Client: My target is a DUF3572 family protein from a Paracoccaceae bacterium: MAGNRYNAEQAELLAIKVLEWIATNPTIFASFLNFRCSTRESITENYGNSEFLASVMDFLLMQKDVLILECCQYVSVSPDDPMKARRALPGGEEFNWT

My starting minibinder is: MRELILRVLERINENLREYIRMMIEEAKSLSPEEAEEILEEIESIIEEAERIREKLERYARRN

Here is the predicted structure of the unmutated complex.
Amino acid sequence: MAGNRYNAEQAELLAIKVLEWIATNPTIFASFLNFRCSTRESITENYGNSEFLASVMDFLLMQKDVLILECCQYVSVSPDDPMKARRALPGGEEFNWT
Amino acid sequence: MRELILRVLERINENLREYIRMMIEEAKSLSPEEAEEILEEIESIIEEAERIREKLERYARRN
């Protein structure tokens, strides 16, 4: 009866797999690092692993659709899964638009 | 999980080394102002990559 839902642990695992995909291409990896530098430069709070992994998903979701689809094929998930996983990570409650 | 994280760390190291090498080579053929900007970007990338490594290593210890 359980649907295709992400809990926090499953979302963290997907984010790590997405990070692996990011690391397969020097250009994508550089873009991710620049994204992190520009968006986290003003944040000095405690930064837990879940918040870091949420930023990995945020980076992916900001890419062009073709890149998002390539990532989803690489990690073997549905194109809808990145958004579902993001919802289960810190700050994800604001992505509830369906 | 630990094996996935170690694989990610290895790819990050390989990718970072190659990217920095390419940036340094490009900086040698650019104007001094453009080369300085690239070197500053390299410093920022190294610092952020170190933060990423620390978080992944911590996550591997938890799991």

Consultant: All the structures and binding outcomes here are computed predictions, and none has been measured.

Client: Does V8S in the binder enhance predicted binding?

Consultant: No, it diminishes it. V8, on the binder's first helix, rests against the target's L19 and E20, and the serine mutant has no reliable modelled pose. A small polar side chain probably cannot replace that nonpolar packing.

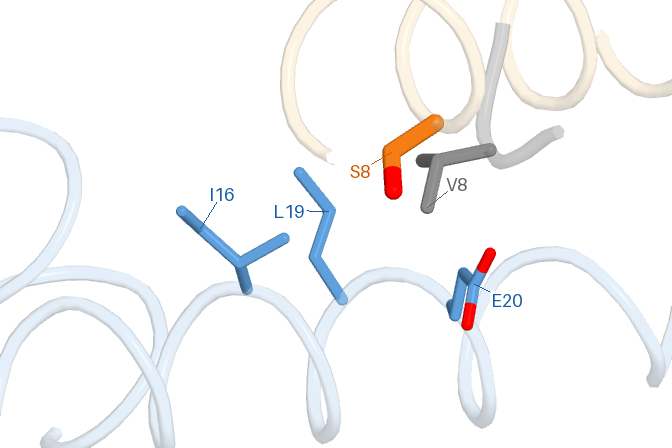
V8S beside target I16, L19 and E20, with the old side chain gray, the new one orange and target residues blue. Each close-up shows one of several predicted models, with close polar atoms joined by dashes; only those that persist from model to model count as bonds in the text.

Client: In what direction would E41F+A49S+K55R move binding?

Consultant: It is predicted to stay put. On the second helix, F41 packs against target N34, while S49 gives up alanine's marginal contact with target L33. R55 keeps lysine's hydrogen bond to the target's Y47 backbone but leaves its F52. These small trades may cancel.

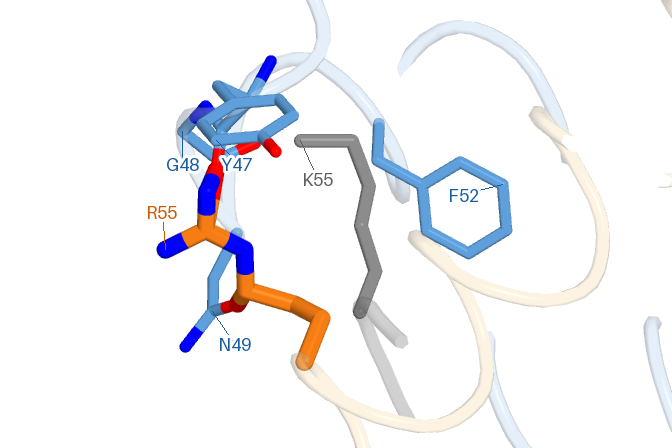
K55R with target Y47, G48, N49 and F52.

Client: Would ordering S44A give me a better binder?

Consultant: No, an equivalent one is expected. S44 only grazes target C37, and alanine makes no lasting contact, so the hydroxyl seems dispensable.

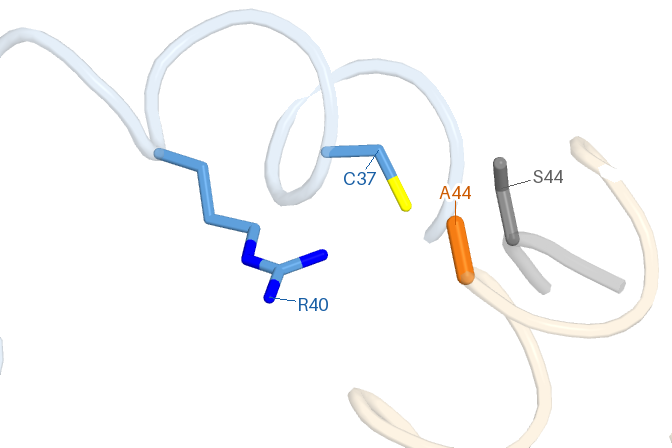
S44A with target C37 and R40.

Client: Is K55R alone likely to hurt the interaction?

Consultant: No, the modelled interaction stays about the same. Arginine adds hydrogen bonds to the target's G48 backbone and N49, but binder R11 loses its bond to target Y74, and binder I52 leaves target F32. Extra hydrogen bonds at one spot need not bring a net gain.

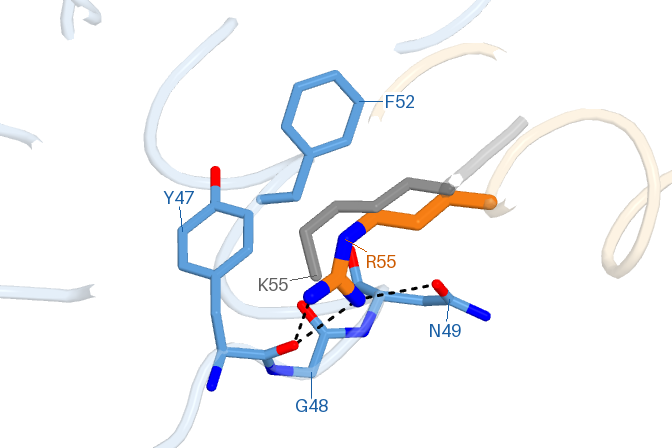
K55R with target Y47, G48, N49 and F52.

Client: Is binding enhanced by N15F+Y19L+A49N?

Consultant: No, it is predicted to weaken, and no trustworthy pose emerges. In the starting design, N15 hydrogen-bonds to the target's A23 backbone and lies against its P26 and F29, while binder Y19 covers target A30. Disturbing that patch could be costly, but I cannot separate the three mutations.

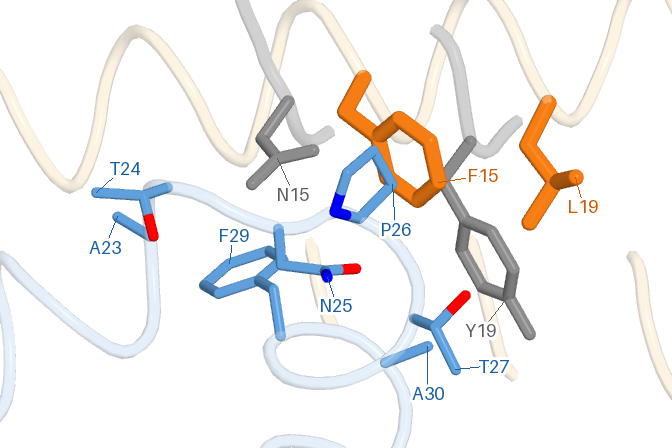
N15F and Y19L, laid onto the earlier design's pose, near target A23, P26, F29 and A30.

Client: Which way would L16I move binding?

Consultant: Neither way, by prediction. Both side chains pack on target F29, which apparently accepts either hydrophobic shape.

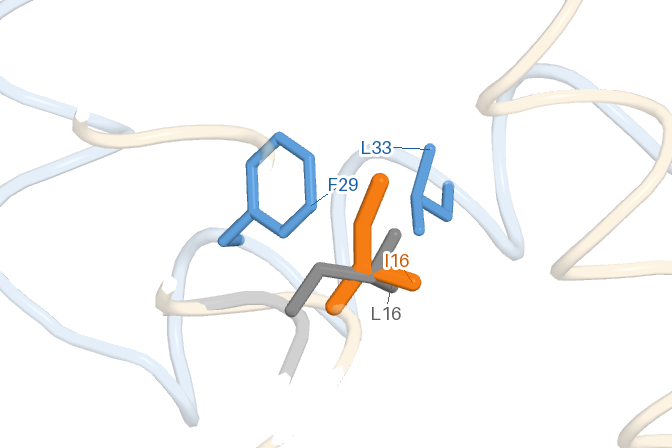
L16I with target F29 and L33.

Client: Would N15L be a better binder to order?

Consultant: No, it is computed to be equivalent. Leucine trades the hydrogen bond to target A23 for packing on that residue and stays against P26 and F29. That bond therefore looks replaceable.

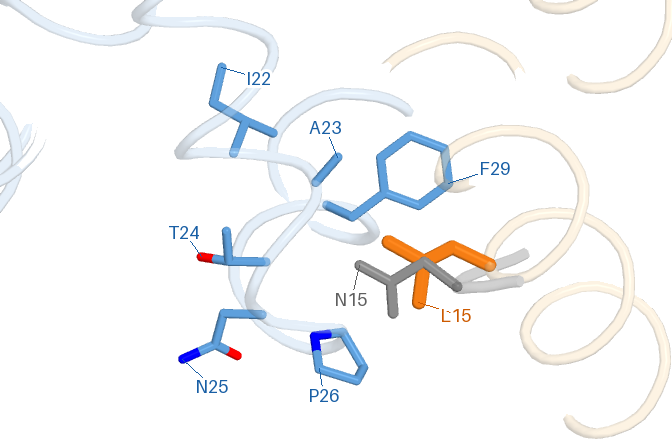
N15L with target A23, P26 and F29.

Client: Is I12Y+S44Y+K55V likely to hurt?

Consultant: No, predicted binding holds steady, although the pose shifts. Binder Y12 reaches beyond target F29 to F32 and I43, and Y44 hydrogen-bonds to the target backbone at R40 and E41. However, V55 trades target Y47 and F52 for T44, and binder E48 loses its salt bridge to target R36. The starting design remains the current lead.

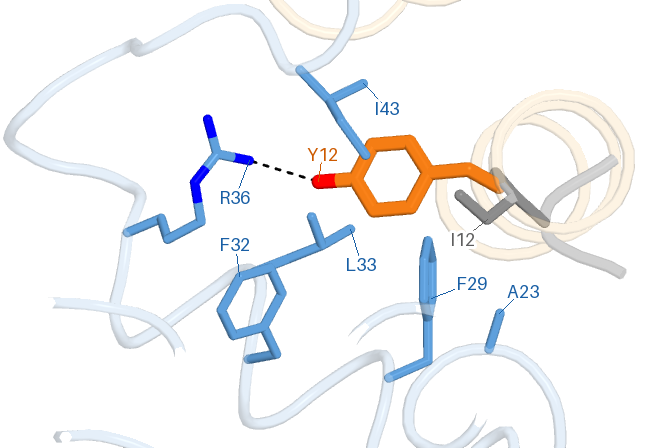
I12Y with target F29, F32 and I43.

Client: Does I45Y enhance binding?

Consultant: Yes, the prediction improves. On the second helix, isoleucine packs only on target L33, whereas tyrosine spreads across F29, A30 and L33. The broad ring probably covers this hydrophobic helix face more fully, outweighing the loss of binder R11's bond to target Y74. This mutant becomes the current lead.

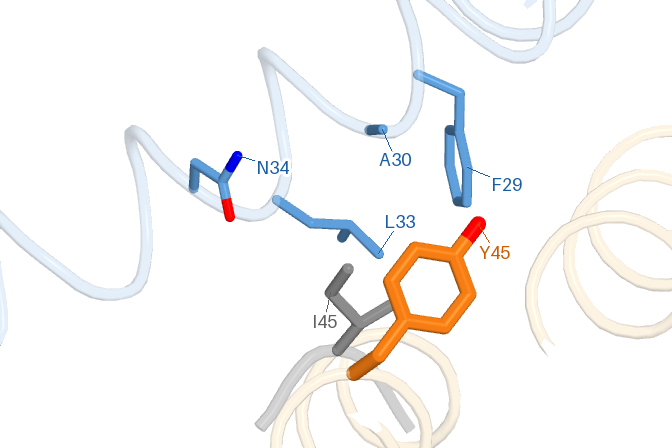
I45Y with target F29, A30, L33 and N34.

Client: Where would L4A+A49I+L56F take binding?

Consultant: Sharply downward in the prediction, leaving no dependable pose. In the current lead, L4 lies on target I16, K17 and E20, L56 meets target L19, and A49 just brushes target L33. Shrinking one side chain while enlarging two may spoil the fit, though the individual costs are unknown.

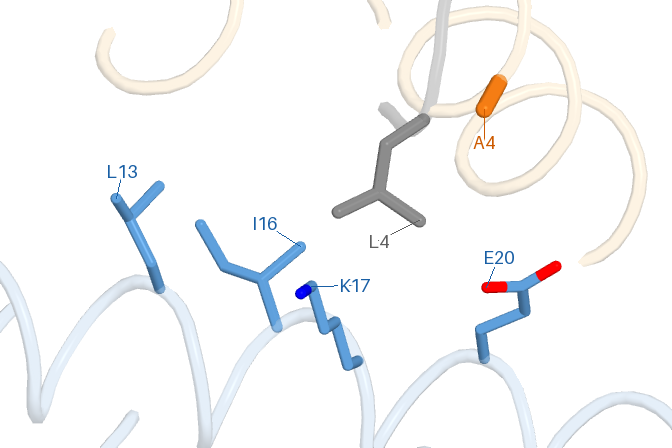
L4A with target L13, I16, K17 and E20.

Client: Would ordering R11L+K55Q get me a better binder?

Consultant: Yes, a better one is expected. L11 keeps arginine's packing on target A23 with a nonpolar side chain suited to that methyl group. Q55 retains the contacts with the target's Y47 backbone and F52 and adds hydrogen bonds to its N49, which binder R62 now also bonds to. Either mutation could be responsible, and both enter the current lead.

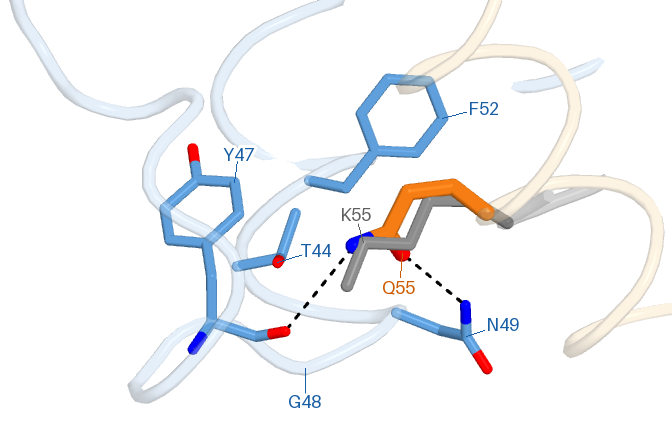
K55Q with target Y47, G48, N49 and F52.

Client: Is R51W likely to hurt the interaction?

Consultant: No, it probably stays the same. R51 has no stable target contact, while tryptophan lies against target R36, I43, Y47 and F52. The contacts do not explain why this brings no predicted gain, and R51 stays.

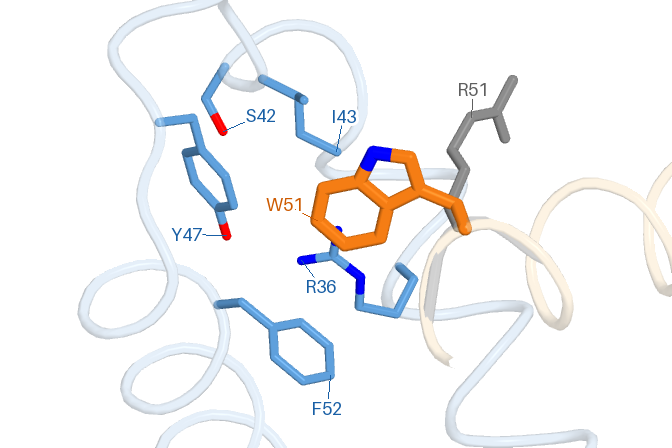
R51W with target R36, I43, Y47 and F52.

Client: Is binding enhanced by V8I?

Consultant: Yes, in the model it is. Isoleucine keeps valine's contacts with target L19 and E20 and also reaches I16, which binder I5 now touches too. One extra carbon seems to fill the space better while preserving the nonpolar character that serine lacks. V8I joins the current lead.

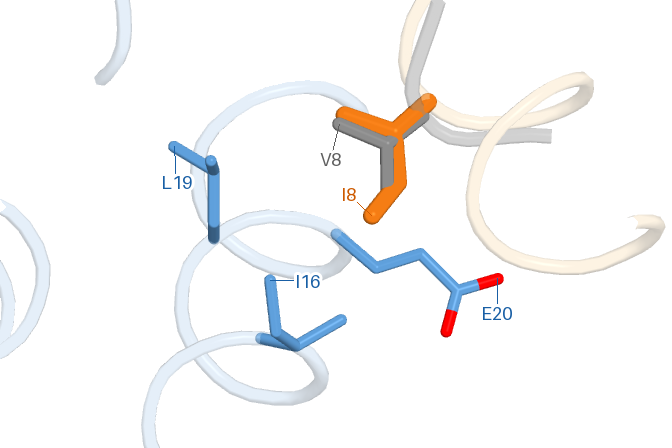
V8I with target I16, L19 and E20.

Client: In what direction would I8A+E47Q+R51K move binding?

Consultant: Steeply downward, as predicted. A8 touches only target E20, giving up I16 and L19. Q47 loses a faint contact with target R40, and K51 gains a hydrogen bond to the target's S42 backbone. Given the other results at position 8, I suspect the lost packing, although this mutant does not isolate it.

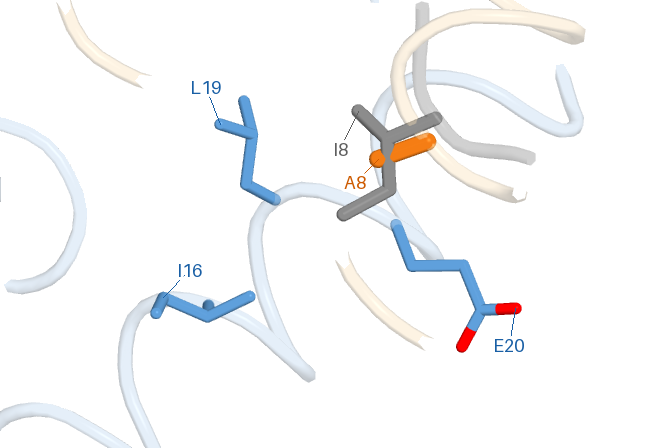
I8A with target I16, L19 and E20.

Client: Would N15T+E48D+Y59F give me a better binder?

Consultant: No, the prediction is for a worse one. T15 keeps the bond to target A23. The shorter D48 forms salt bridges with target R36 and R40 but leaves C37. F59 loses tyrosine's contact with target L53, and binder residues 59 and 62 both lose hydrogen bonds to target N49. Those losses may outweigh the added salt bridge, but no single cause is established.

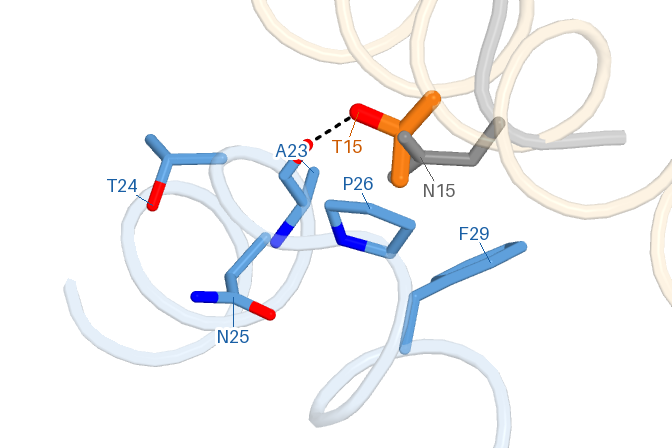
N15T with target A23, P26 and F29.

Client: Is N15A+E18A+S44M likely to hurt?

Consultant: No, it should actually help, according to the prediction. A15 drops the bond to target A23 but still packs on P26 and F29. A18 meets target P26, where glutamate made no steady contact, and M44 turns serine's glancing contact with target C37 into packing. Binder L16 and Y19 also settle against target F29 and A30. Small nonpolar residues may let the helix nestle around the proline, though the credit belongs to the group. All three enter the current lead.

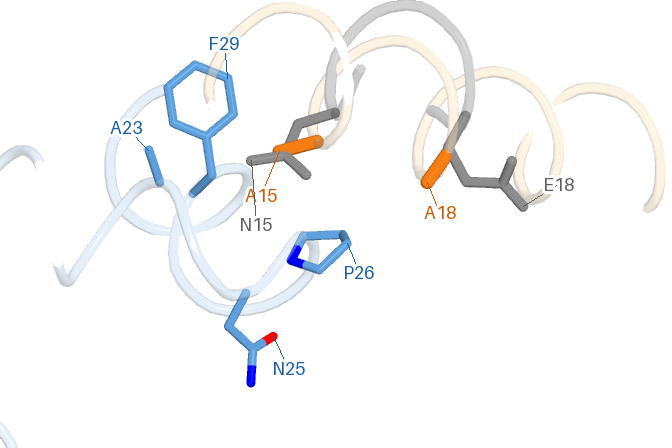
N15A and E18A with target A23, P26 and F29.

Client: Does I8V+R51W+Y59W enhance binding?

Consultant: No, computed binding falls. V8 loses target I16, undoing an earlier gain. W51 replaces a positive charge near target R40 with packing on Y47 and F52. W59 hydrogen-bonds to target E12 but loses L53 and the bond to N49. Since R51W alone is neutral in an earlier lead, positions 8 and 59 are the likelier causes.

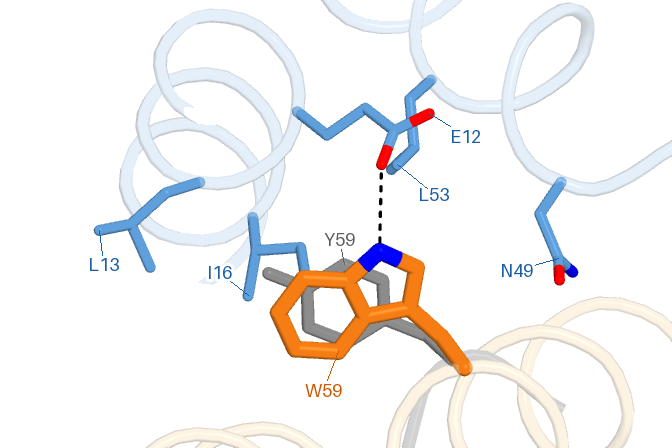
Y59W with target E12, I16, N49 and L53.

Client: Which way would L16H+R51W move binding?

Consultant: Far downward, by prediction. H16 loses leucine's contact with target F29, and binder Q55 loses a hydrogen bond to target N49, while W51 packs on target R36, Y47 and F52. With both L16I and R51W tolerated earlier, the likely problem is a polar histidine where F29 favors a hydrophobic partner.

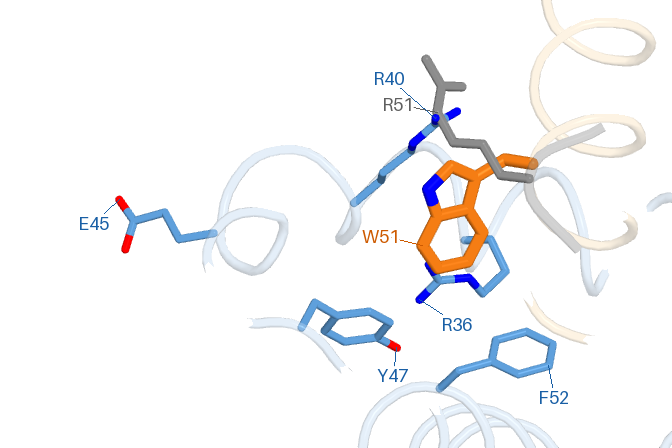
R51W with target R36, R40, Y47 and F52.

Client: Would ordering I8F+A15L+L56F give me a better binder?

Consultant: No, a much worse one is expected. The binder adopts a different pose, with none of the three new side chains holding a target contact. In the current lead, these positions cover target I16, L19, E20, P26 and F29. Leucine is tolerated at 15 in the starting design, so crowding by the phenylalanines is plausible, but unproven.

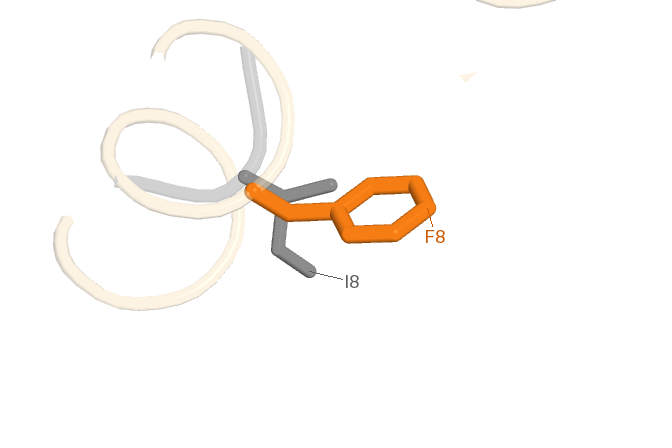
I8F, with the old binder laid onto the new pose and no target residue close enough to draw.

Client: Which design comes out best overall?

Consultant: The one carrying V8I+R11L+N15A+E18A+S44M+I45Y+K55Q: MRELILRILELINEALRAYIRMMIEEAKSLSPEEAEEILEEIEMYIEEAERIREQLERYARRN

It is predicted to bind far better than the starting design, with a confidently modelled interface.

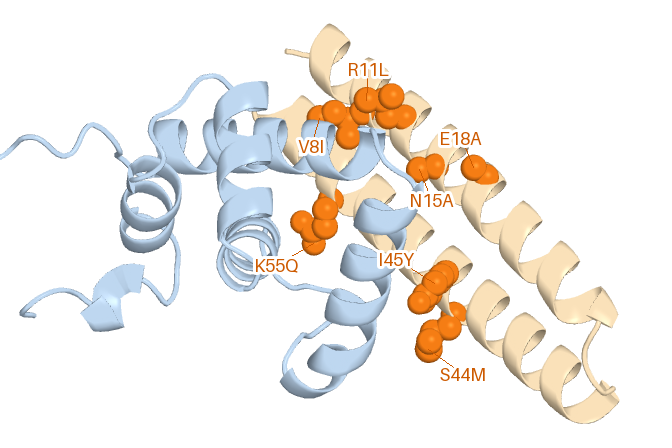
The final complex, with the target pale blue, the binder pale orange and side chains that differ from the start as orange spheres.

Client: What does this target want from a binder?

Consultant: The predictions favor closely fitted nonpolar packing from both helices. The clearest individual gains are isoleucine at binder position 8, against target I16 and L19, and tyrosine at 45, over the helix face around target L33. Binder positions 12 and 16 suit hydrophobic partners for target F29, while L4, I52 and L56 cover target I16, F32 and L19, respectively. Alanines at 15 and 18 beside target P26, leucine at 11 and methionine at 44 are favored, though only as parts of combinations.

Polar contacts complete the modelled interface. Binder R7, E48 and R62 form salt bridges with target E20, R36 and E12, respectively, and binder Q55, R58 and Y59 hydrogen-bond to the target's Y47 or N49.

The predictions argue against a small or polar residue at 8 and, from combined mutations only, against histidine at 16, phenylalanine at 8 or 56, and replacing Y59. They also give little reason to add contacts for their own sake, since tryptophan at 51 touches much more of the target with no predicted benefit.